Mutating a nanobody against an HK97 gp10 family phage protein

The nanobody in this study covered a surface of an HK97 gp10 family phage protein made up of an exposed strand edge and the helices beside it. In the starting model, CDR3 ran along the strand, while CDR1, CDR2 and several framework residues rested against the helices. All structures and binding changes described here were computed, and none was measured in the lab.

Target sequence: MAADIDRIVVNTEKRMLLVMKQSLINAINEMQTPVGKGGKMRVDTGFLRASGQASLNGMPSGPSMKPKEGSFDWSSTQTEATIGSMQFGAVLHWAWTANYARYREAYDGFMYSTLQNWQQIVDKVVAEAKARFP

Starting nanobody: QVQLQESGGGLVQAGGSLRLSCAASGTTSSINISGWYRQAPGKERELVASINNRGRTAYADSVKGRFTISRDNAKNTVYLQMNSLKPEDTAVYYCAVARLGRGRLPFLNFYWGQGTQVTVSS

Predicted starting complex, target first:
Amino acid sequence: MAADIDRIVVNTEKRMLLVMKQSLINAINEMQTPVGKGGKMRVDTGFLRASGQASLNGMPSGPSMKPKEGSFDWSSTQTEATIGSMQFGAVLHWAWTANYARYREAYDGFMYSTLQNWQQIVDKVVAEAKARFP
Amino acid sequence: QVQLQESGGGLVQAGGSLRLSCAASGTTSSINISGWYRQAPGKERELVASINNRGRTAYADSVKGRFTISRDNAKNTVYLQMNSLKPEDTAVYYCAVARLGRGRLPFLNFYWGQGTQVTVSS
Repeated sequence: MAADIDRIVVNTEKRMLLVMKQSLINAINEMQTPVGKGGKMRVDTGFLRASGQASLNGMPSGPSMKPKEGSFDWSSTQTEATIGSMQFGAVLHWAWTANYARYREAYDGFMYSTLQNWQQIVDKVVAEAKARFP
Repeated sequence: QVQLQESGGGLVQAGGSLRLSCAASGTTSSINISGWYRQAPGKERELVASINNRGRTAYADSVKGRFTISRDNAKNTVYLQMNSLKPEDTAVYYCAVARLGRGRLPFLNFYWGQGTQVTVSS
């Protein structure tokens, strides 16, 4: 009974934060979507995509040059965990650490074009949240 | 460290006006995308107004014609001018700002304010 009341109050007060967290996750996932899957990021070895990182403690650090060995996969898991821990007032830092990333963004526009769609990303998240928590 | 400072909230009589400011400090990067969001206790959260990287604006139906979002890139500040305020506009207002840079590394910094209270009395 007391936990249910507290959960109701927390859900009401936290809905805004949930919308923003999910909107960030969706935007980053869109930026990370390969051309072959409907996005704008061309994928060769996968290193560029794998070099994408989120941080709450300043600019991400990571390898700037492709290692000679290994496979290069990216999972949204670390990004979702990082965003999930955000409170209001926090700053999310996202960057690709590959040393050629700026040239790829200049040609493909995967970051810039996604940010032009921010309103649509937020609107979709708001609509989905209303369906779950009428 | 980049910091996002919301200001301009407070108590105002119905029919009055307030201007909210959302200023970023600690960087020279331009504000690219921003929005104002609000939530009142027991009410649905709401995107109030947004301005994208090309300057296109959007507004919630409930505030169209009364609220105006604008951006001053020289001051790294986003504004929400709120006119003809009604008691139903009472809420905590949050600013969200995204910036991108293309220096050595392409990056996105997303900033989410701590909120400012707006209270509109009858």

Residues are numbered sequentially along each chain, without an antibody numbering scheme. Each variant was built on and compared with the parent sequence, meaning the best design up to that point.

The CDR3 mutation Y111F was predicted to be neutral. Either ring lay against target V91, suggesting that the tyrosine hydroxyl contributed little there. The parent sequence kept Y111.

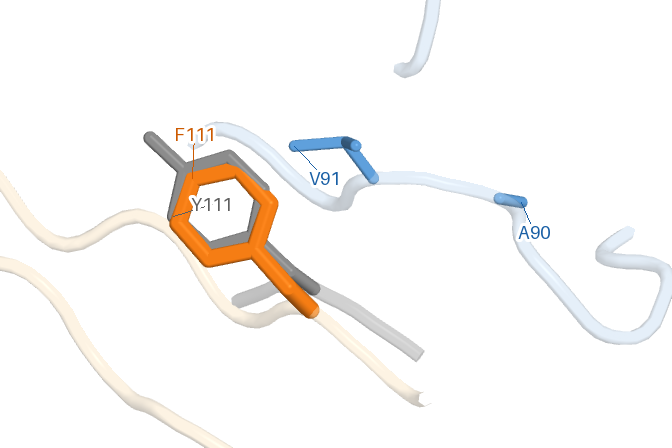
Y111F beside target A90 and V91, with the old side chain in gray, the new one in orange and target residues in blue. In every panel, a dashed line is a polar contact in that particular model; only those that persist from model to model count as bonds in the text.

With A96E+F110S in CDR3, predicted binding was far weaker. Binder F110 had rested on target L24 and W118 and formed a backbone hydrogen bond with L92, while binder A96 only grazed target M20. The variant could not be placed reliably and was dropped. Removing a ring and adding a charge near nonpolar residues could both be costly, but their effects were not separated.

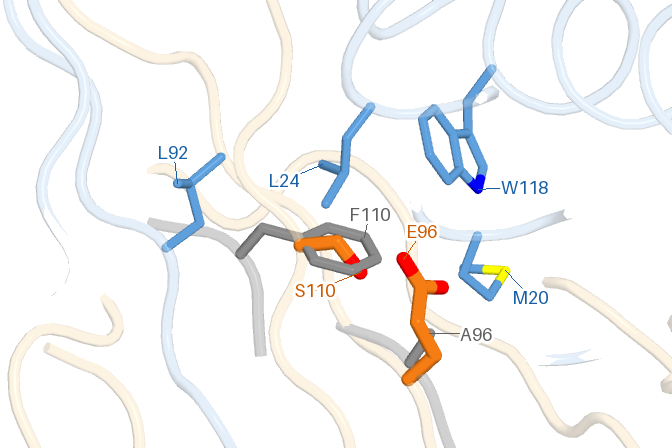
A96E+F110S laid onto the parent's pose, with target M20, L24, L92 and W118.

S50V+N52V in CDR2 was predicted to impair binding severely, and no dependable complex emerged. Binder S50 had hydrogen-bonded to target Q119, and binder N52 had lightly brushed Q116. Valine side chains cannot form hydrogen bonds, so they may have been poor neighbors for these glutamines. Neither mutation was kept.

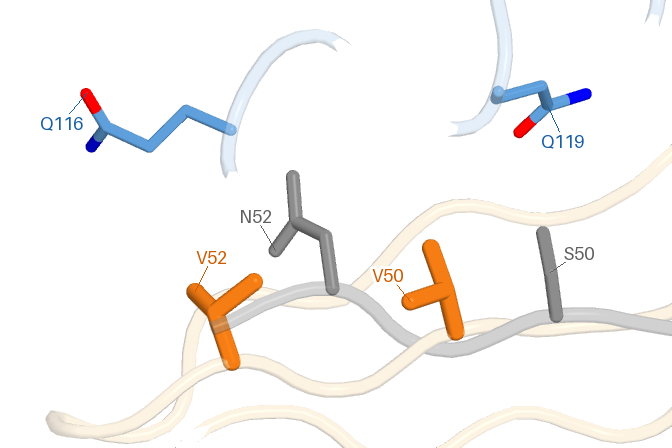
S50V+N52V near target Q116 and Q119.

The CDR3 pair R102P+L105S was predicted to be deleterious and was set aside. Binder R102 had formed a salt bridge with target E105 and leaned on Y112, whereas proline found no lasting partner. Binder S105 replaced leucine's contact with target T97 by hydrogen bonds to the backbone of W96 and A98. These apparently did not offset the losses, which included the backbone bond between binder W112 and target G89.

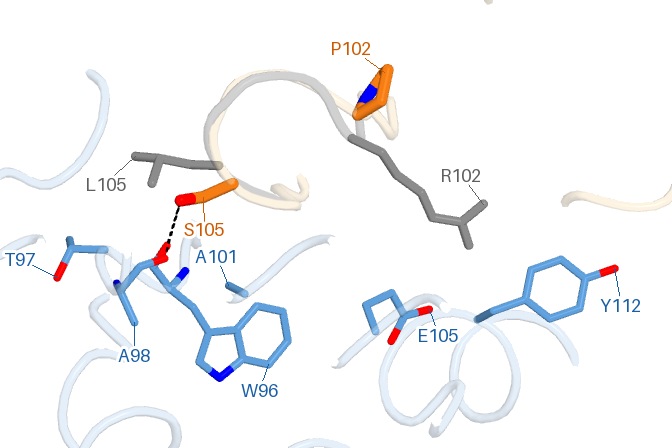
R102P+L105S with target W96, T97, A98, E105 and Y112.

P106L, also in CDR3, was predicted to improve binding. Proline had sat among target W96, A101, R102 and E105. Leucine kept those neighbors, reached target F110 and M111, and formed a backbone hydrogen bond with W96. Unlike proline, leucine has a backbone NH to donate, so it probably helped through both strand pairing and deeper nonpolar contact. P106L entered the parent sequence.

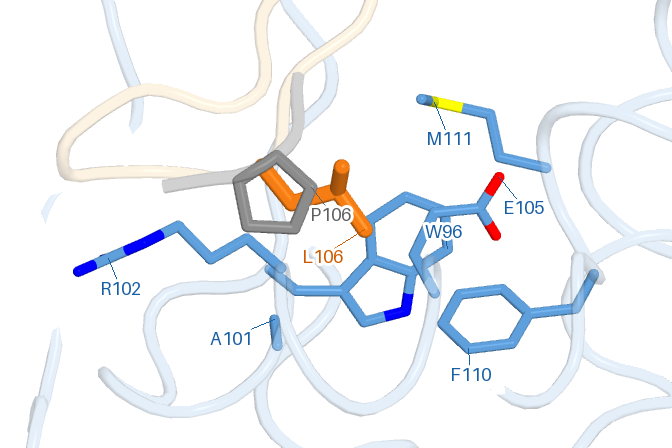
P106L among target W96, A101, R102, E105, F110 and M111.

Predicted binding was weaker with the nearby mutation R104Y, which was not retained. Both residues used their backbone to hydrogen-bond to target R102, so the local contacts did not explain the result. Elsewhere, binder R54 lost a hydrogen bond to target Y112, while binder R45 gained one to the backbone of target R15.

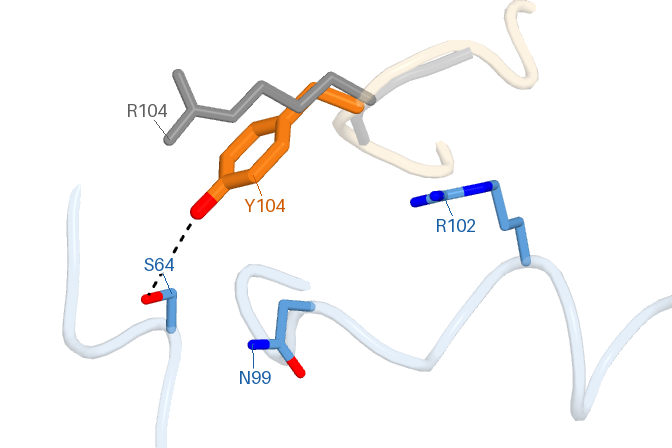
R104Y with target S64, N99 and R102.

G103R+L108G in CDR3 was predicted to be very harmful, leaving no reliable binding pose. Binder G103 had scarcely met target R102, but binder L108 had paired with the backbone of target W94 and touched L115. Glycine there would remove a nonpolar side chain and loosen the paired segment, although the new arginine may also have interfered. The variant was discarded.

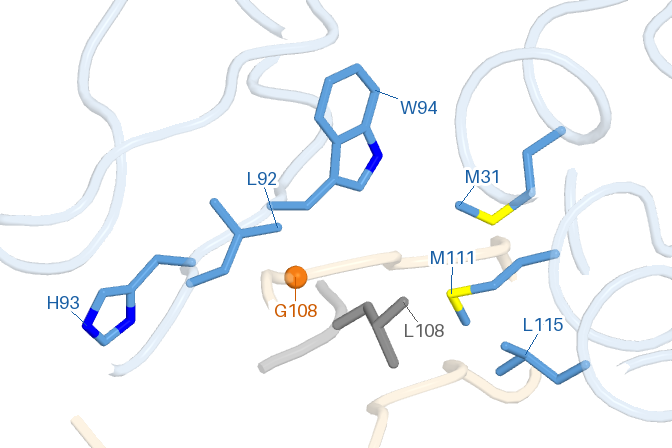
L108G laid onto the parent's pose, with target M31, W94, M111 and L115.

The single CDR3 mutation F110H made predicted binding far weaker. In the parent, this phenylalanine lay among target M20, L24 and W118. The variant had no trustworthy pose to inspect, but a smaller, more polar ring plausibly suited that hydrophobic patch poorly. Phenylalanine stayed.

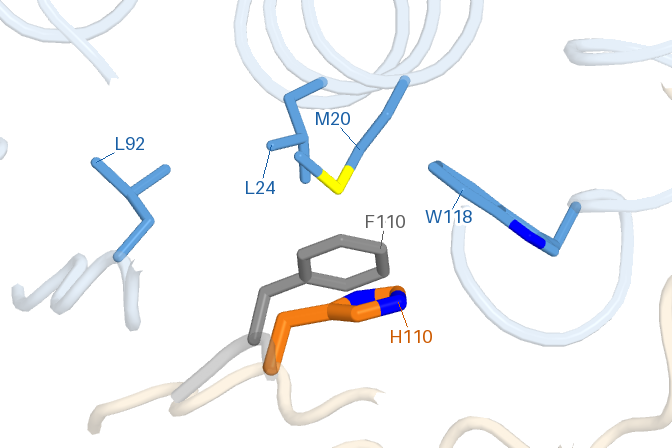
F110H with target M20, L24, L92 and W118.

F107Y in CDR3 was predicted to be harmless, though it offered no advantage and was not adopted. Tyrosine met target M59 and A95 just as phenylalanine had, which suggested room for a hydroxyl but no particular use for one.

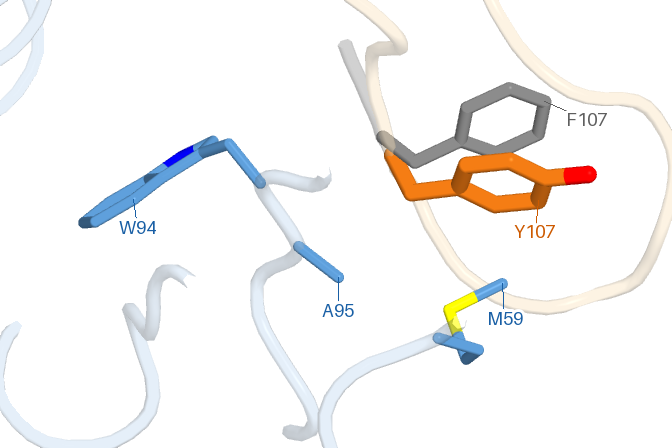
F107Y beside target M59, W94 and A95.

N53L+L108F, spanning CDR2 and CDR3, was predicted to be beneficial. Binder N53 had contacted target Y112, and leucine extended this to L115 and Q116. Binder F108 preserved the backbone bond to target W94 and the contact with L115, while its ring also lay against I28, M31, W94 and M111. Fuller coverage of nonpolar surface probably outweighed the hydrogen bonds lost by binder S50 and R54. Neither mutation could be credited alone, and both joined the parent sequence.

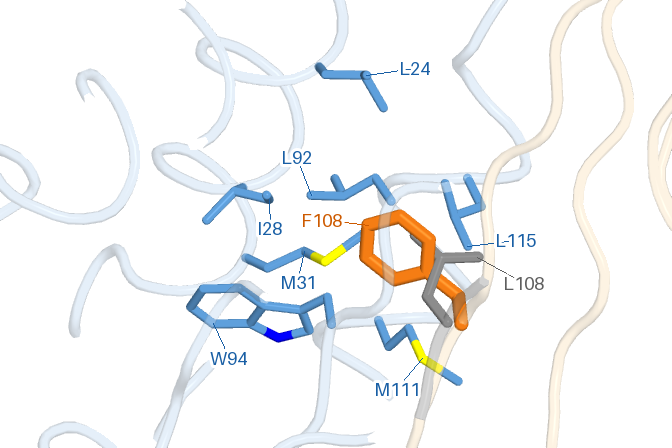
L108F among target I28, M31, W94, M111 and L115.

L106F in CDR3 was predicted to impair binding. Phenylalanine kept the backbone bond to target W96 and most of leucine's neighbors, but lost contact with target F110. The salt bridge from binder R102 to target E105 also disappeared. Although some contacts were gained elsewhere, the flat ring seemed to fit this site less well than branched leucine, which was retained.

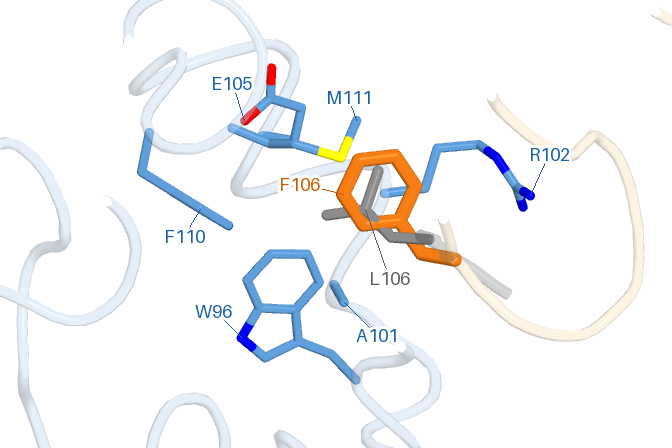
L106F with target W96, A101, R102, E105, F110 and M111.

Predicted binding was stronger with I33Y+N52D. In CDR1, binder I33 had touched target L115, and tyrosine lay against W118 instead. In CDR2, binder N52 had lacked a steady partner, whereas aspartate hydrogen-bonded to target Q116, as did the backbone of binder L53. Aromatic contact with tryptophan and a good acceptor for the glutamine amide could each have contributed. Both mutations were carried forward.

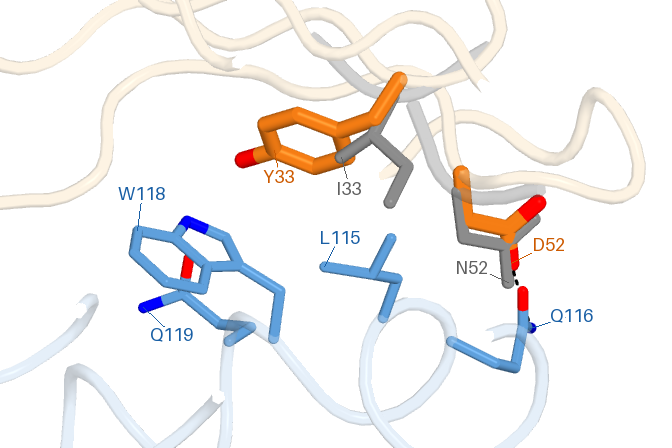
I33Y+N52D with target L115, Q116, W118 and Q119.

The CDR2 mutation R54Y was predicted to be deleterious. Arginine had only skimmed target Y112 and Q116. Tyrosine settled against Q116, but binder D52 and L53 lost their hydrogen bonds to that glutamine, and L53 also left target L115. The new contact appeared to come at its neighbors' expense, and the parent sequence kept R54.

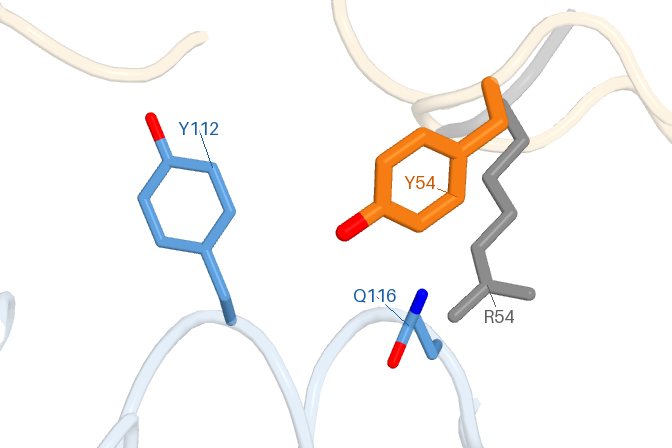
R54Y near target Y112 and Q116.

L53K+L100S, in CDR2 and CDR3, gave weaker predicted binding. Both leucines had touched target L115. Lysine retained contact only with target Y112 and serine only with M111, and the CDR2 hydrogen bonds to target Q116 were lost. Charged or small polar side chains probably covered this largely nonpolar stretch less well, though the cost could not be divided between them. Both leucines stayed.

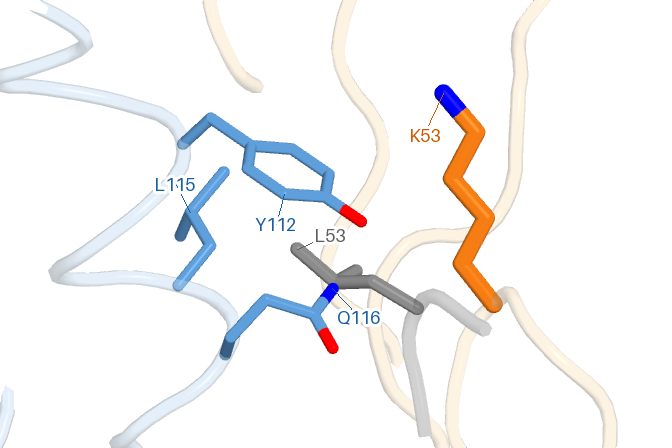
L53K with target Y112, L115 and Q116.

F110Y in CDR3 was predicted to be harmful and was not kept. Tyrosine maintained the contacts with target L24 and W118 and the backbone bond to L92, but no longer touched M20. Binder F108 also lost target L115, and CDR2 lost its hydrogen bonds to target Q116. Accommodating a hydroxyl in this nonpolar site may have shifted the wider interface.

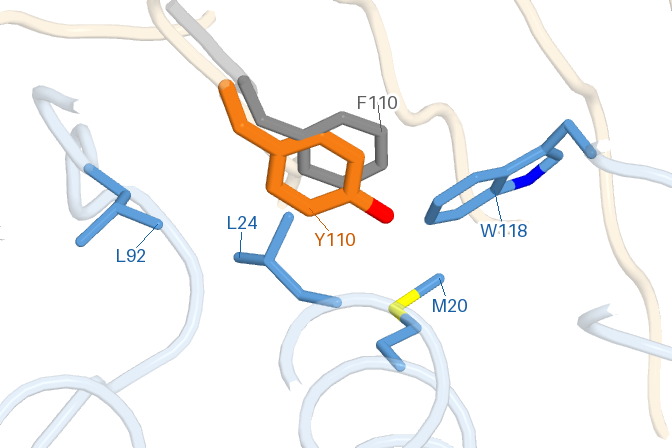
F110Y among target M20, L24, L92 and W118.

D52S+G103N was predicted to impair binding. In CDR2, serine made no lasting contact where aspartate had bonded to target Q116, and the backbone bond from binder L53 went too. In CDR3, asparagine remained as marginal to target R102 as glycine had been. The contacts pointed toward D52S as the cause, without isolating it. The parent sequence was unchanged.

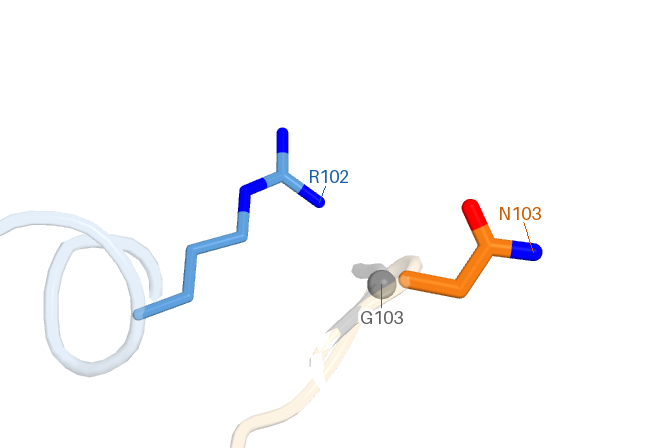
G103N near target R102.

With L106G in CDR3, predicted binding was far weaker, and the nanobody could not be positioned with confidence. Leucine had filled the space among target W96, A101, R102, E105, F110 and M111. Glycine presumably left it empty and made the loop more flexible, and the variant was dropped.

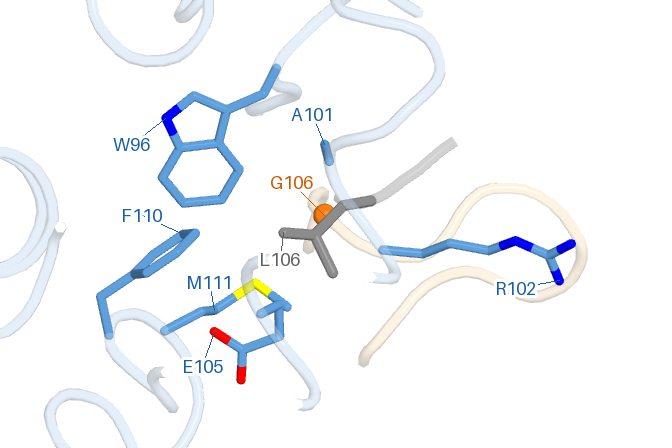
L106G with target W96, A101, R102, E105, F110 and M111.

F110L in CDR3 was predicted to be strongly deleterious and was not adopted. Leucine still touched target L24 and W118 and paired with L92, but it did not reach M20, and the CDR2 hydrogen bonds to target Q116 vanished. Hydrophobicity alone thus seemed insufficient without the size and shape of the phenyl ring.

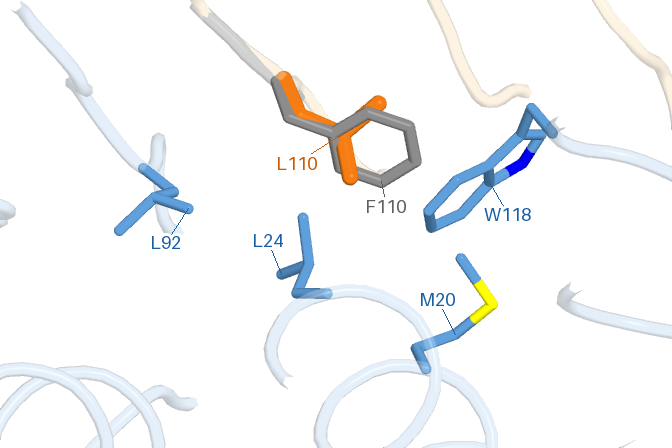
F110L beside target M20, L24, L92 and W118.

The best design overall carried I33Y+N52D+N53L+P106L+L108F. Its predicted binding was far stronger than that of the starting nanobody, and its interface was modelled with confidence.

Final nanobody: QVQLQESGGGLVQAGGSLRLSCAASGTTSSINYSGWYRQAPGKERELVASIDLRGRTAYADSVKGRFTISRDNAKNTVYLQMNSLKPEDTAVYYCAVARLGRGRLLFFNFYWGQGTQVTVSS

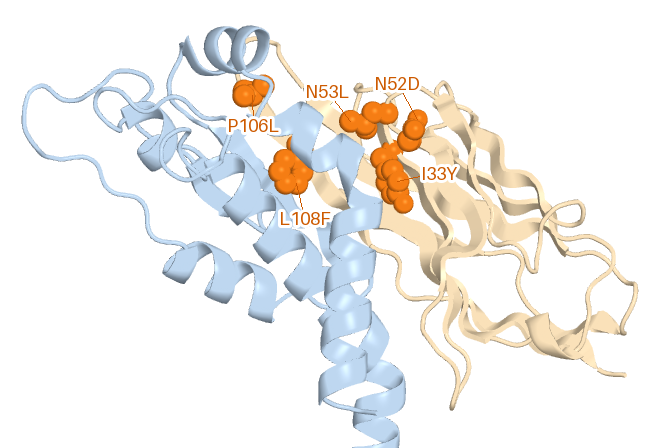
The final complex, with the target in pale blue, the nanobody in pale orange and the side chains that differ from the start as orange spheres.

Taken together, the predictions favored a binder whose CDR3 paired with the target's strand edge and filled the nonpolar sites alongside it. Binder positions 106, 108 and 110 did both, forming backbone bonds to target W96, W94 and L92, respectively. Position 106 did better with leucine than with proline, phenylalanine or glycine. Position 110 called for phenylalanine, with tyrosine falling short and histidine and leucine far behind. Phenylalanine at 108 was favored in combination with leucine at 53, which joined binder L100 in covering target L115.

Around this core, the predictions favored binder Y33 against target W118 together with binder D52 bonded to target Q116. Binder positions 107 and 111 accepted either phenylalanine or tyrosine. The changes to avoid, by these predictions, were glycine in the paired stretch of CDR3, polar replacements for the hydrophobic anchors, tyrosine at binder 54 or 104, and combinations that removed polar contacts with target E105, Q116 or Q119 without a compensating gain in packing.